# Designing an antibody Fv against FliL

The starting design was an antibody Fv modelled against the flagellar basal body-associated protein FliL from Alteromonadaceae, lying across a group of strands, a loop and a helical patch. All structures and binding outcomes described here came from computation, and none was measured.

Target sequence: MKLIMPKAKLIIASLLFFFSYQNLVYGQDVTQKNYAYYSLEPEIVTNFLGTSARKLGFVRVSIELMLEDAQYLEAADHHSPLIRSAIIEVFGRQTAEKIKSLTGREDIRRNCLARLKELMRRETGSEMIKDVIFTKYLYHQG

Starting design: VH: QITLKESGPTLVKPTQTLTLTCTVSGFDLSKNRIHWIRQPPGKALEWLGVITRKGFPRYNAAFMSRLTITKDNSKNQVVLTMNNMDPVDTATYYCARSEWGTGYLDYWGQGTLVTVSS VL: DIQMTQSPSSLSASVGDRVTITCKASQDIFILLAWYQQKPGKAPKLLIYDDGTIHTGVPDRFSGSGYGTDFTFTISSLQPEDIATYFCQQSLQYELTFGQGTKLEIK

Predicted complex (target, then binder):
């Protein structure tokens, strides 16, 4: 039996514009120059239930972690399996409607950030992660 | 024009260490991943490892005890070191590029044949 | 590791024929598969990725399809310059794995 996937709806979101405005606060320019980005590799691909419980879709998400300082790059790399697993778990709890909507994607992004901060605090003593950025966000409905 | 070129010895004796250099041009090495792949004569391609944009290597589990991949962004070079070479390691060695977020290899070097014999 | 099994291991066809090669993954890889062409003595060349996206400069007689574990590569009308070995590759995991290759010859 062949699964014939319908055309994927491509939603690409860039949140970098929002970070530019947040970083205009006086006294943060030096801290801004110290930020580092860690790319989760490979991209995250996971199933979700479509509009019918019998149909599976999947989402492909490329994620960068904005770290408070470059000193955290090695810690982020060391914990990347745990970080990936946590993000997959957050996505696994979402409805198809939430995954497909802009508001839902922002909620998912915030949930990922909150979860990762909690995990890194427990594992390393530092939240280390300033932000979670979805640099590609594509989904395919079942 | 994107190019990758492998350089290093073409003959290595058993137990010696192989060092190959991949020199790149036409793209920013600090923003791209470089993979090492080998192909024994007449056989399938075999992935050895990758080095990420930020310099974190990942290795094929079968080879990880013998492999080191490093890079120098200022020299546009990625270096593969493979210890304790054996005649079964005779192969053409390639470096190849993938963009962040992808796993397919869009540009390859021409390859260099490395023969391991006494 | 995700094992990629290609079939057939070799095939012979006439110019103008439709050629089909299959690739099976040992687990669900969604659409994350690439196809390469390798001519004798040369490096592989990317043809198709993410199941069906044709790489820049690749003739449209090449196509790919599939989802999950079963994938198909097709040359709609074989040309003399298509003599090569063709490989599939999964890109779901960072540990890339390749099919064993299909050697294509012209009768």
């Amino acid at each position: 039996m062949k699964l014939i996937m319908p055309k994927a709806k491509l939603i690409i979101a860039s949140l970098l514009f929002f970070f530019s405005y947040q970083n205009l606060v006086y006294g943060q320019d030096v801290t801004q120059k110290n930020y580092a980005y860690y790319s989760l590799e490979p991209e995250i691909v996971t199933n979700f239930l479509g509009t019918s419980a019998r149909k599976l879709g999947f989402v492909r998400v490329s994620i960068e972690l904005m770290l408070e300082d470059a000193q955290y790059l090695e810690a982020a790399d060391h914990h990347s399996p745990l970080i990936r697993s946590a993000i997959i778990e957050v996505f696994g709890r979402q409805t198809a409607e939430k995954i497909k909507s802009l508001t839902g994607r922002e909620d998912i992004r915030r949930n990922c950030l909150a979860r990762l901060k909690e995990l890194m605090r427990r594992e390393t003593g530092s939240e280390m992660i300033k932000d979670v950025i979805f640099t590609k966000y594509l989904y395919h409905q079942g | 024009q994107i190019t990758l070129k492998e350089s290093g010895p073409t003959l290595v004796k058993p137990t010696q260490t192989l060092t190959l250099t991949c020199t790149v041009s036409g793209f920013d090495l600090s923003k791209n991943r470089i993979h090492w792949i080998r192909q024994p004569p007449g056989k399938a391609l075999e992935w050895l490892g990758v080095i990420t944009r930020k310099g974190f290597p990942r290795y094929n589990a079968a080879f990880m005890s013998r492999l080191t991949i490093t890079k120098d962004n200022s020299k546009n070079q990625v270096v593969l070191t493979m210890n304790n070479m054996d005649p079964v390691d005779t192969a053409t060695y390639y470096c190849a590029r993938s963009e962040w977020g992808t796993g397919y290899l869009d540009y390859w070097g021409q390859g260099t044949l490395v023969t391991v014999s006494s | 590791d995700i094992q990629m099994t290609q079939s057939p291991s070799s095939l012979s066809a006439s110019v103008g024929d439709r050629v089909t090669i299959t690739c099976k993954a040992s687990q669900d890889i969604f659409i994350l598969l690439a196809w390469y062409q390798q001519k004798p003595g040369k490096a592989p060349k990317l043809l198709i990725y993410d199941d069906g996206t044709i790489h820049t400069g690749v003739p449209d007689r090449f196509s790919g399809s599939g989802y999950g574990t079963d994938f198909t590569f097709t040359i709609s009308s074989l040309q003399p310059e298509d003599i090569a070995t063709y490989f599939c590759q999964q890109s779901l995991q960072y540990e890339l794995t390749f099919g064993q290759g299909t050697k294509l010859e012209i009768k």

Numbering is sequential along each chain. Binder residues are labelled heavy or light, and unlabelled residues belong to the target.

At the start, heavy CDR-H2 reached from Y38 and S39 on a strand to the helical residues L73, E74 and D77. Heavy R33 and heavy W100 met E41 in the loop. The light chain covered V45 and F58, with light D50 forming a salt bridge to R60.

## Variant 1

The first variant was heavy W100->L + light F30->L. The tryptophan had spread over S39, E41, S62, I63, E64 and T135, and the phenylalanine had rested on V45 and F58.

It was predicted to bind much more weakly and was dropped. No reliable pose emerged, so the loss of either aromatic side chain could have been responsible.

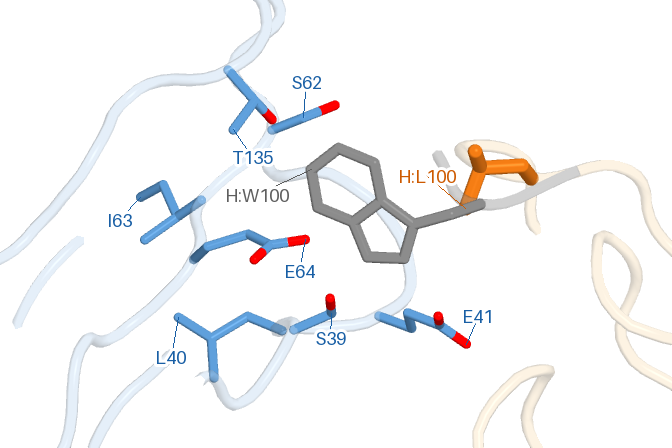
Heavy W100->L near S39, E41, S62 and E64, with the old side chain gray, the new one orange and target residues blue. These views use one predicted model apiece and draw its polar contacts as dashes; the text counts only contacts that most of the models share.

## Variant 2

Light I31->V + light L92->F + light Q93->L altered residues that lay against F58, lay against V45 and grazed P42, respectively.

The model made this variant much less likely to bind and could not place it with confidence. Reshaping the cover over V45 and F58 may have spoiled the fit, although those side chains stayed hydrophobic.

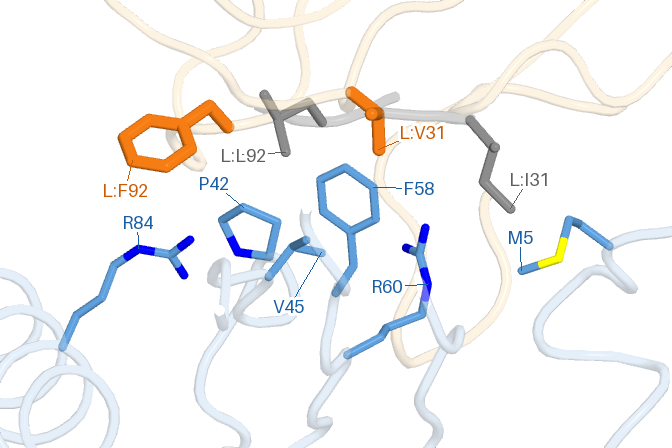
Light L92->F and light I31->V, with P42, V45, F58 and R60.

## Variant 3

In heavy R33->K + heavy K54->Y, the outgoing arginine had formed a salt bridge with E41, while the outgoing lysine had only brushed Y37.

The pair was predicted to improve binding and entered the working design. Heavy K33 kept the salt bridge. Heavy Y54 settled against Y38 and hydrogen-bonded to S39 and to the backbone of Y37 and S39. A ring tipped with a hydroxyl plausibly suited this strand, though the tyrosine was not tested alone.

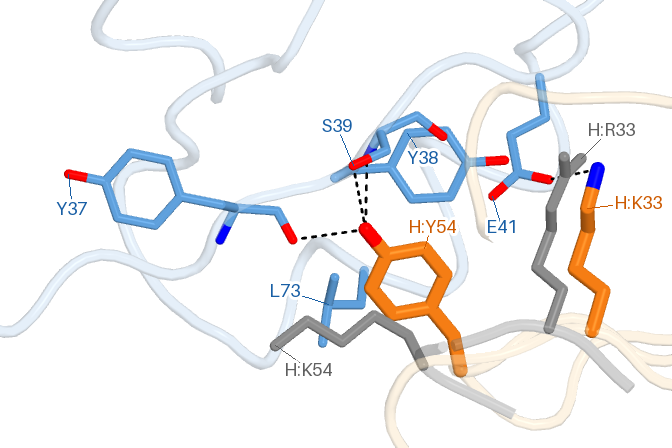
Heavy K54->Y and heavy R33->K, with Y37, Y38, S39 and E41.

## Variant 4

Heavy D28->S + heavy I34->V involved two residues with no lasting contact with FliL.

Predicted binding was essentially unchanged, and the changes were not kept. Neither new residue engaged the target, which probably explained the lack of effect.

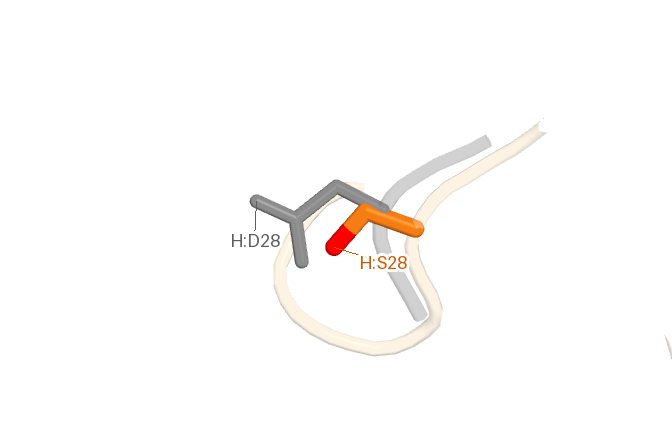
Heavy D28->S, with no target residue near enough to show.

## Variant 5

Next came heavy R53->K + heavy G101->N + light L32->M. The arginine had hydrogen-bonded to S39 and paired with E64, the glycine had skimmed E41 and E43, and the leucine had leaned on V45.

This variant was predicted to bind more tightly and became the working design. Heavy N101 made a backbone-to-backbone hydrogen bond with E43 and also bonded to S62, while light M32 reached both V45 and R60. Heavy K53 retained S39 but lost E64, and heavy K33 lost its salt bridge. The added hydrogen bonding and packing may together have outweighed those losses.

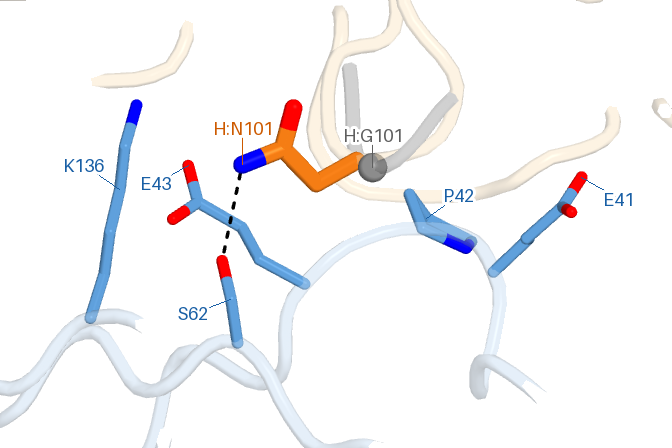
Heavy G101->N beside E41, P42, E43 and S62.

## Variant 6

Heavy Y54->K + light F30->W restored the original lysine in place of the tyrosine along Y37, Y38 and S39, and enlarged the ring that by now covered V45, T46, N47 and F58.

The result was expected to be a much weaker binder. Heavy K54 hardly reached Y37. Light W30 kept V45 and F58 but exchanged T46 and N47 for R60 and H140, and light I31 came off F58. Both the missing tyrosine hydrogen bonds and the shifted packing could have contributed.

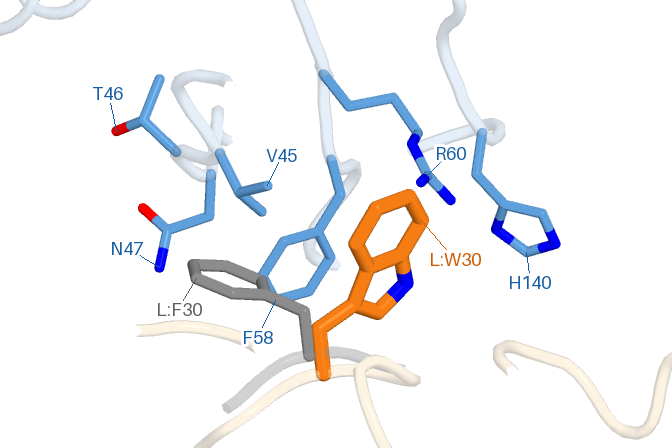
Light F30->W among V45, T46, N47, F58, R60 and H140.

## Variant 7

Heavy Y54->A + heavy F56->L replaced the same tyrosine and a phenylalanine that lay against Y38, L73, E74 and D77.

These changes were predicted to impair binding. Heavy A54 had no stable contact, and heavy L56 held only Y38 and D77. Salt bridges to E41 and E64 returned elsewhere, but apparently did not make up for the two rings.

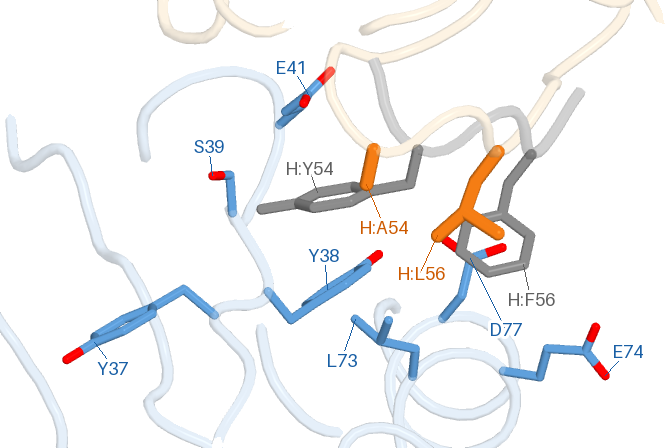
Heavy F56->L and heavy Y54->A, with Y37, Y38, S39, L73, E74 and D77.

## Variant 8

The changes here were heavy R58->L + light M32->E. The arginine had made a salt bridge with D77 and a hydrogen bond to S80, and the methionine had rested on V45 and R60.

By the model, binding became far less likely, and no dependable pose was found. Leaving D77 without its partner, or bringing a carboxylate close to V45 and E43, may have been costly.

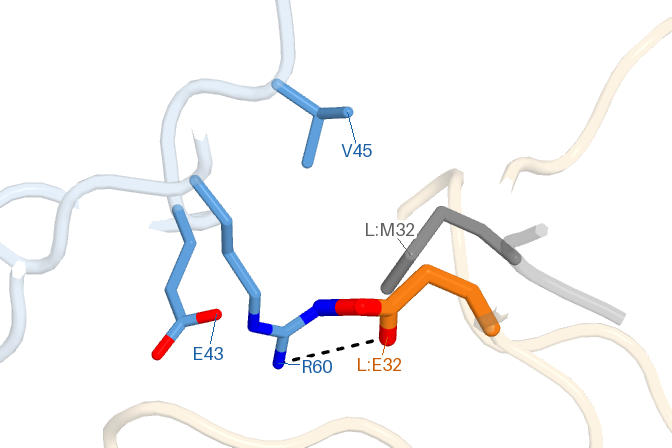
Light M32->E near E43, V45 and R60.

## Variant 9

Light M32->G + light Y94->F removed the side chain lying on V45 and R60 and took the hydroxyl from a tyrosine that just reached P42.

The variant was predicted to bind far more weakly. Light G32 had no persistent contact, whereas light F94 still grazed P42. Lost packing or added flexibility at the glycine seemed the likelier cause, although the changes were not separated.

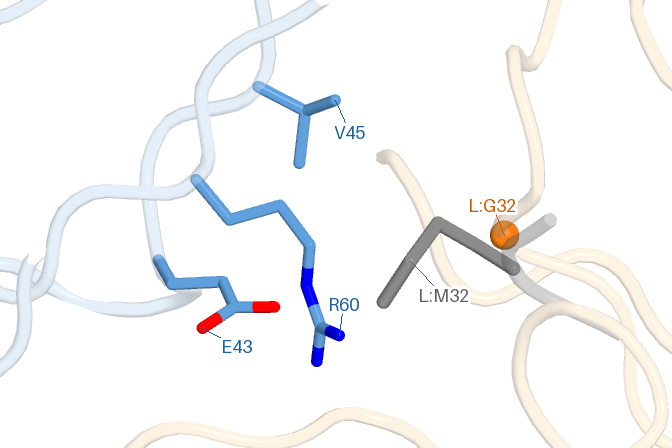
Light M32->G near E43, V45 and R60.

## Variant 10

Heavy R58->N + light M32->Q put neutral amides in place of the arginine bonded to D77 and S80 and the methionine on V45 and R60.

A much weaker binder was expected. Light Q32 stayed on V45 and hydrogen-bonded to E43 and R60, but heavy N58 did not engage the target. The new bonds apparently could not offset losing the arginine's hold on the helical patch, and the glutamine may have carried its own cost.

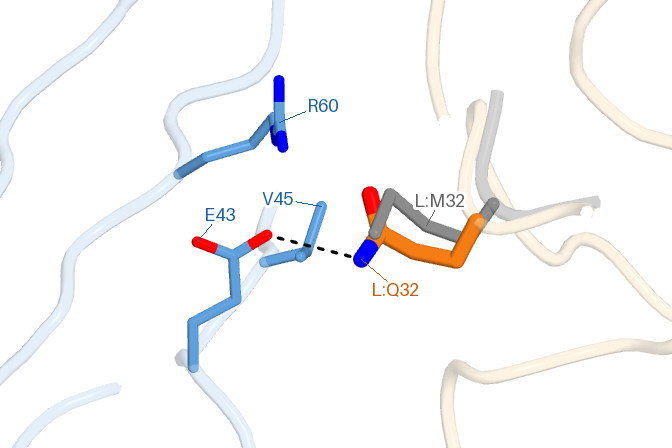
Light M32->Q near E43, V45 and R60.

## Variant 11

Heavy R58->N + light F30->R again replaced the partner of D77 and S80, this time along with the ring over V45, T46, N47 and F58.

The combination was predicted to impair binding severely, and its pose was uncertain. The asparagine shared with variant 10 was one suspect, and a charge placed against hydrophobic V45 and F58 was another.

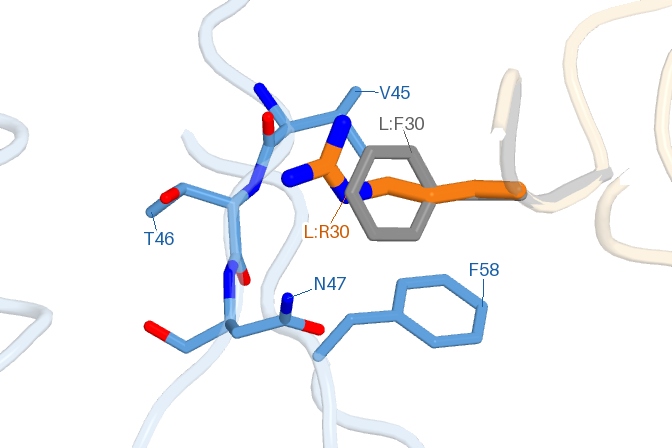
Light F30->R, with the variant overlaid on the earlier design's pose beside V45, T46, N47 and F58.

## Variant 12

In heavy T52->Y + light M32->K + light Q93->F, the threonine had sat against E41, the methionine against V45 and R60, and the glutamine at the edge of P42.

This design was far less likely to bind, by the model, and gave no trustworthy pose. Crowding by the new rings or repulsion between light K32 and R60 was possible, but there were no contacts to confirm either.

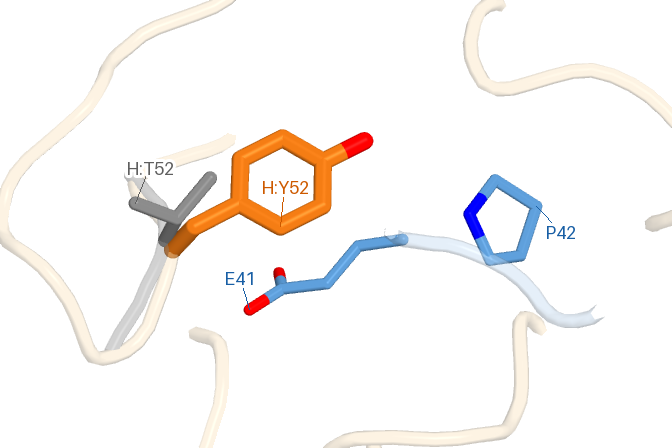
Heavy T52->Y, with the variant overlaid on the earlier design's pose beside E41 and P42.

## Variant 13

Heavy K53->N + heavy T102->S exchanged a lysine hydrogen-bonded to S39 and a threonine that brushed P42.

The variant was predicted to bind more weakly. Heavy N53 scarcely reached S39, and heavy S102 had no regular contact. Heavy W100 also left E41 and S62, and heavy N101 lost its bond to E43, suggesting that CDR-H3 had shifted as the grip on S39 loosened.

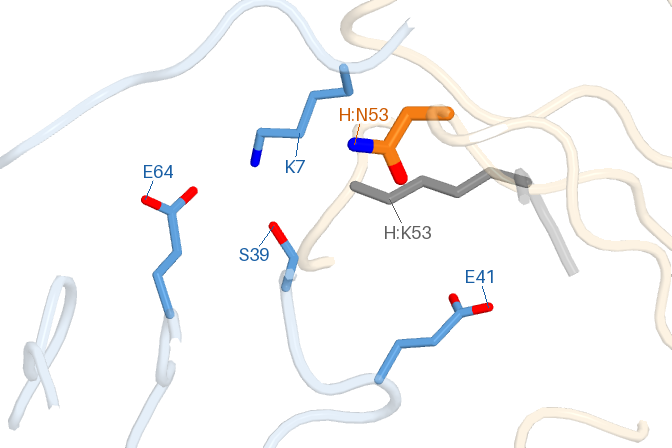
Heavy K53->N near S39, E41 and E64.

## Variant 14

Heavy K33->Y + heavy F56->R replaced the lysine resting on E41 and the ring against Y38, L73, E74 and D77.

It was expected to be a weaker binder. Heavy R56 formed salt bridges with E74 and D77, and heavy Y33 hydrogen-bonded to S39. However, heavy K53 lost its own bond to S39, and heavy Y54 lost its Y37 backbone bond and Y38 packing. The new polar contacts may have displaced more useful ones.

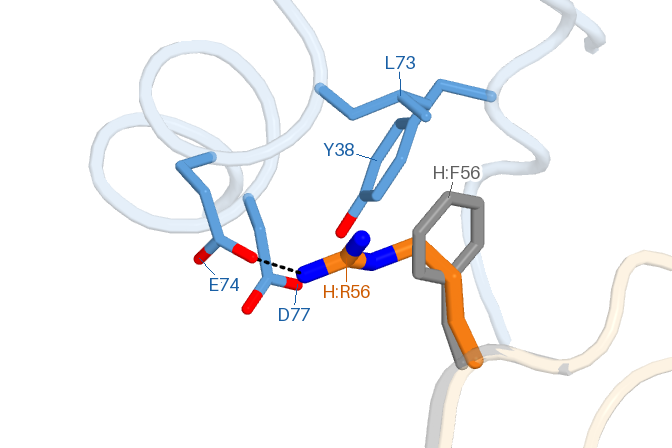
Heavy F56->R, with the old binder overlaid on the new pose beside Y38, L73, E74 and D77.

## Variant 15

Light F30->N + light Y94->E substituted polar side chains for the ring covering V45, T46, N47 and F58 and the ring skimming P42.

The changes were predicted to impair binding greatly. With no convincing pose, the cause stayed uncertain, though polar groups were probably a poor match for V45, F58 and P42.

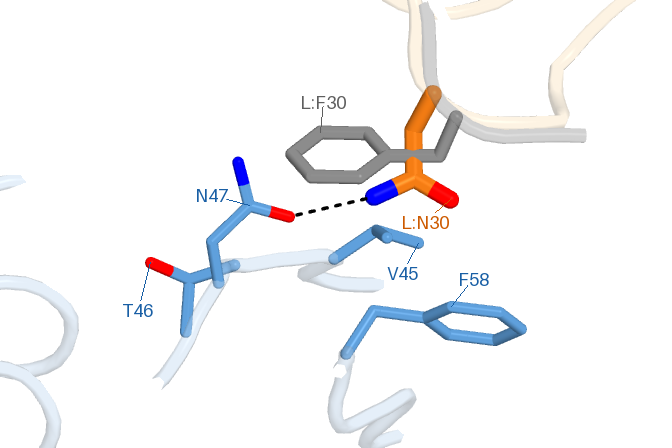
Light F30->N beside V45, T46, N47 and F58.

## Variant 16

In heavy T52->N + heavy W100->A, the threonine had touched E41, and the tryptophan had lain across S39, E41 and S62.

The variant was predicted to bind more tightly and became the working design. Heavy N52 hydrogen-bonded to D77, while heavy A100 only grazed E41. Heavy K33 regained its E41 salt bridge, heavy R58 added a bond to the D77 backbone, and heavy N101 traded its E43 and S62 bonds for one from its backbone to E41. The tryptophan was dispensable here, perhaps because the two changes let the heavy chain settle better around E41 and D77.

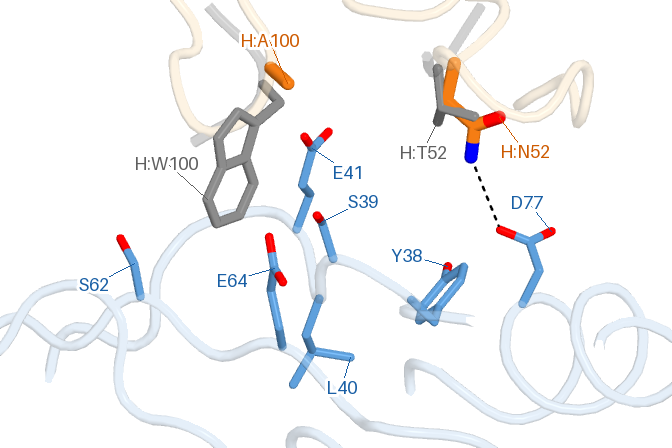
Heavy W100->A and heavy T52->N, with S39, E41, S62 and D77.

## Variant 17

Heavy F56->V + heavy N101->D + light F30->I altered the ring on L73, E74 and D77, the residue bonded through its backbone to E41, and the ring over V45, T46, N47 and F58.

This was expected to be a far weaker binder. Light I30 kept the same neighbours, but heavy V56 held only D77. Heavy D101 bonded to E43 and S62 and paired with K136. Elsewhere, light-chain packing on R60, V45 and P42 was reduced, and light D50 came close to the like-charged E43. Thinner packing and charge repulsion probably both contributed.

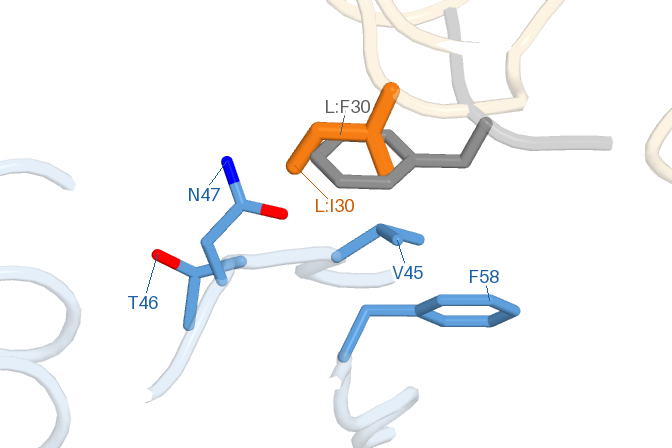
Light F30->I beside V45, T46, N47 and F58.

## The final design

Variant 16 was the best overall. It had a confidently modelled interface and was predicted to bind much more tightly than the start. It accumulated the changes of variants 3, 5 and 16: heavy R33->K + heavy T52->N + heavy R53->K + heavy K54->Y + heavy W100->A + heavy G101->N + light L32->M.

Final sequence: VH: QITLKESGPTLVKPTQTLTLTCTVSGFDLSKNKIHWIRQPPGKALEWLGVINKYGFPRYNAAFMSRLTITKDNSKNQVVLTMNNMDPVDTATYYCARSEANTGYLDYWGQGTLVTVSS VL: DIQMTQSPSSLSASVGDRVTITCKASQDIFIMLAWYQQKPGKAPKLLIYDDGTIHTGVPDRFSGSGYGTDFTFTISSLQPEDIATYFCQQSLQYELTFGQGTKLEIK

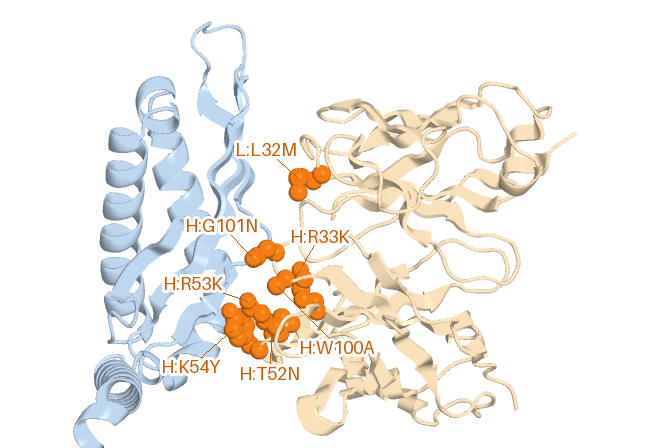
The whole final complex, with FliL pale blue, the binder pale orange and side chains that differ from the start as orange spheres.

## What FliL wants from a binder

Every variant combined changes, so preferences at single positions are inferences. On the heavy chain, the predictions favored a CDR-H2 joining the strand to the helical patch: tyrosine at heavy 54 along Y37 to S39, lysine at heavy 53 for S39, phenylalanine at heavy 56 over L73 and E74, and asparagine at heavy 52 with arginine at heavy 58 around D77. Near E41 they favored lysine at heavy 33 and asparagine at heavy 101, while heavy 100 could be small.

On the light chain, they favored hydrophobic cover for V45 and F58, led by phenylalanine at light 30 and supported by light I31, light Y67 and light L92. Methionine at light 32 suited R60, alongside the salt bridge from light D50.

The predictions went against variants that replaced light F30, heavy Y54, heavy F56 or heavy R58, or put glycine, a charge or an amide at light 32. Extra salt bridges did not improve predicted binding when they came at the expense of the CDR-H2 rings.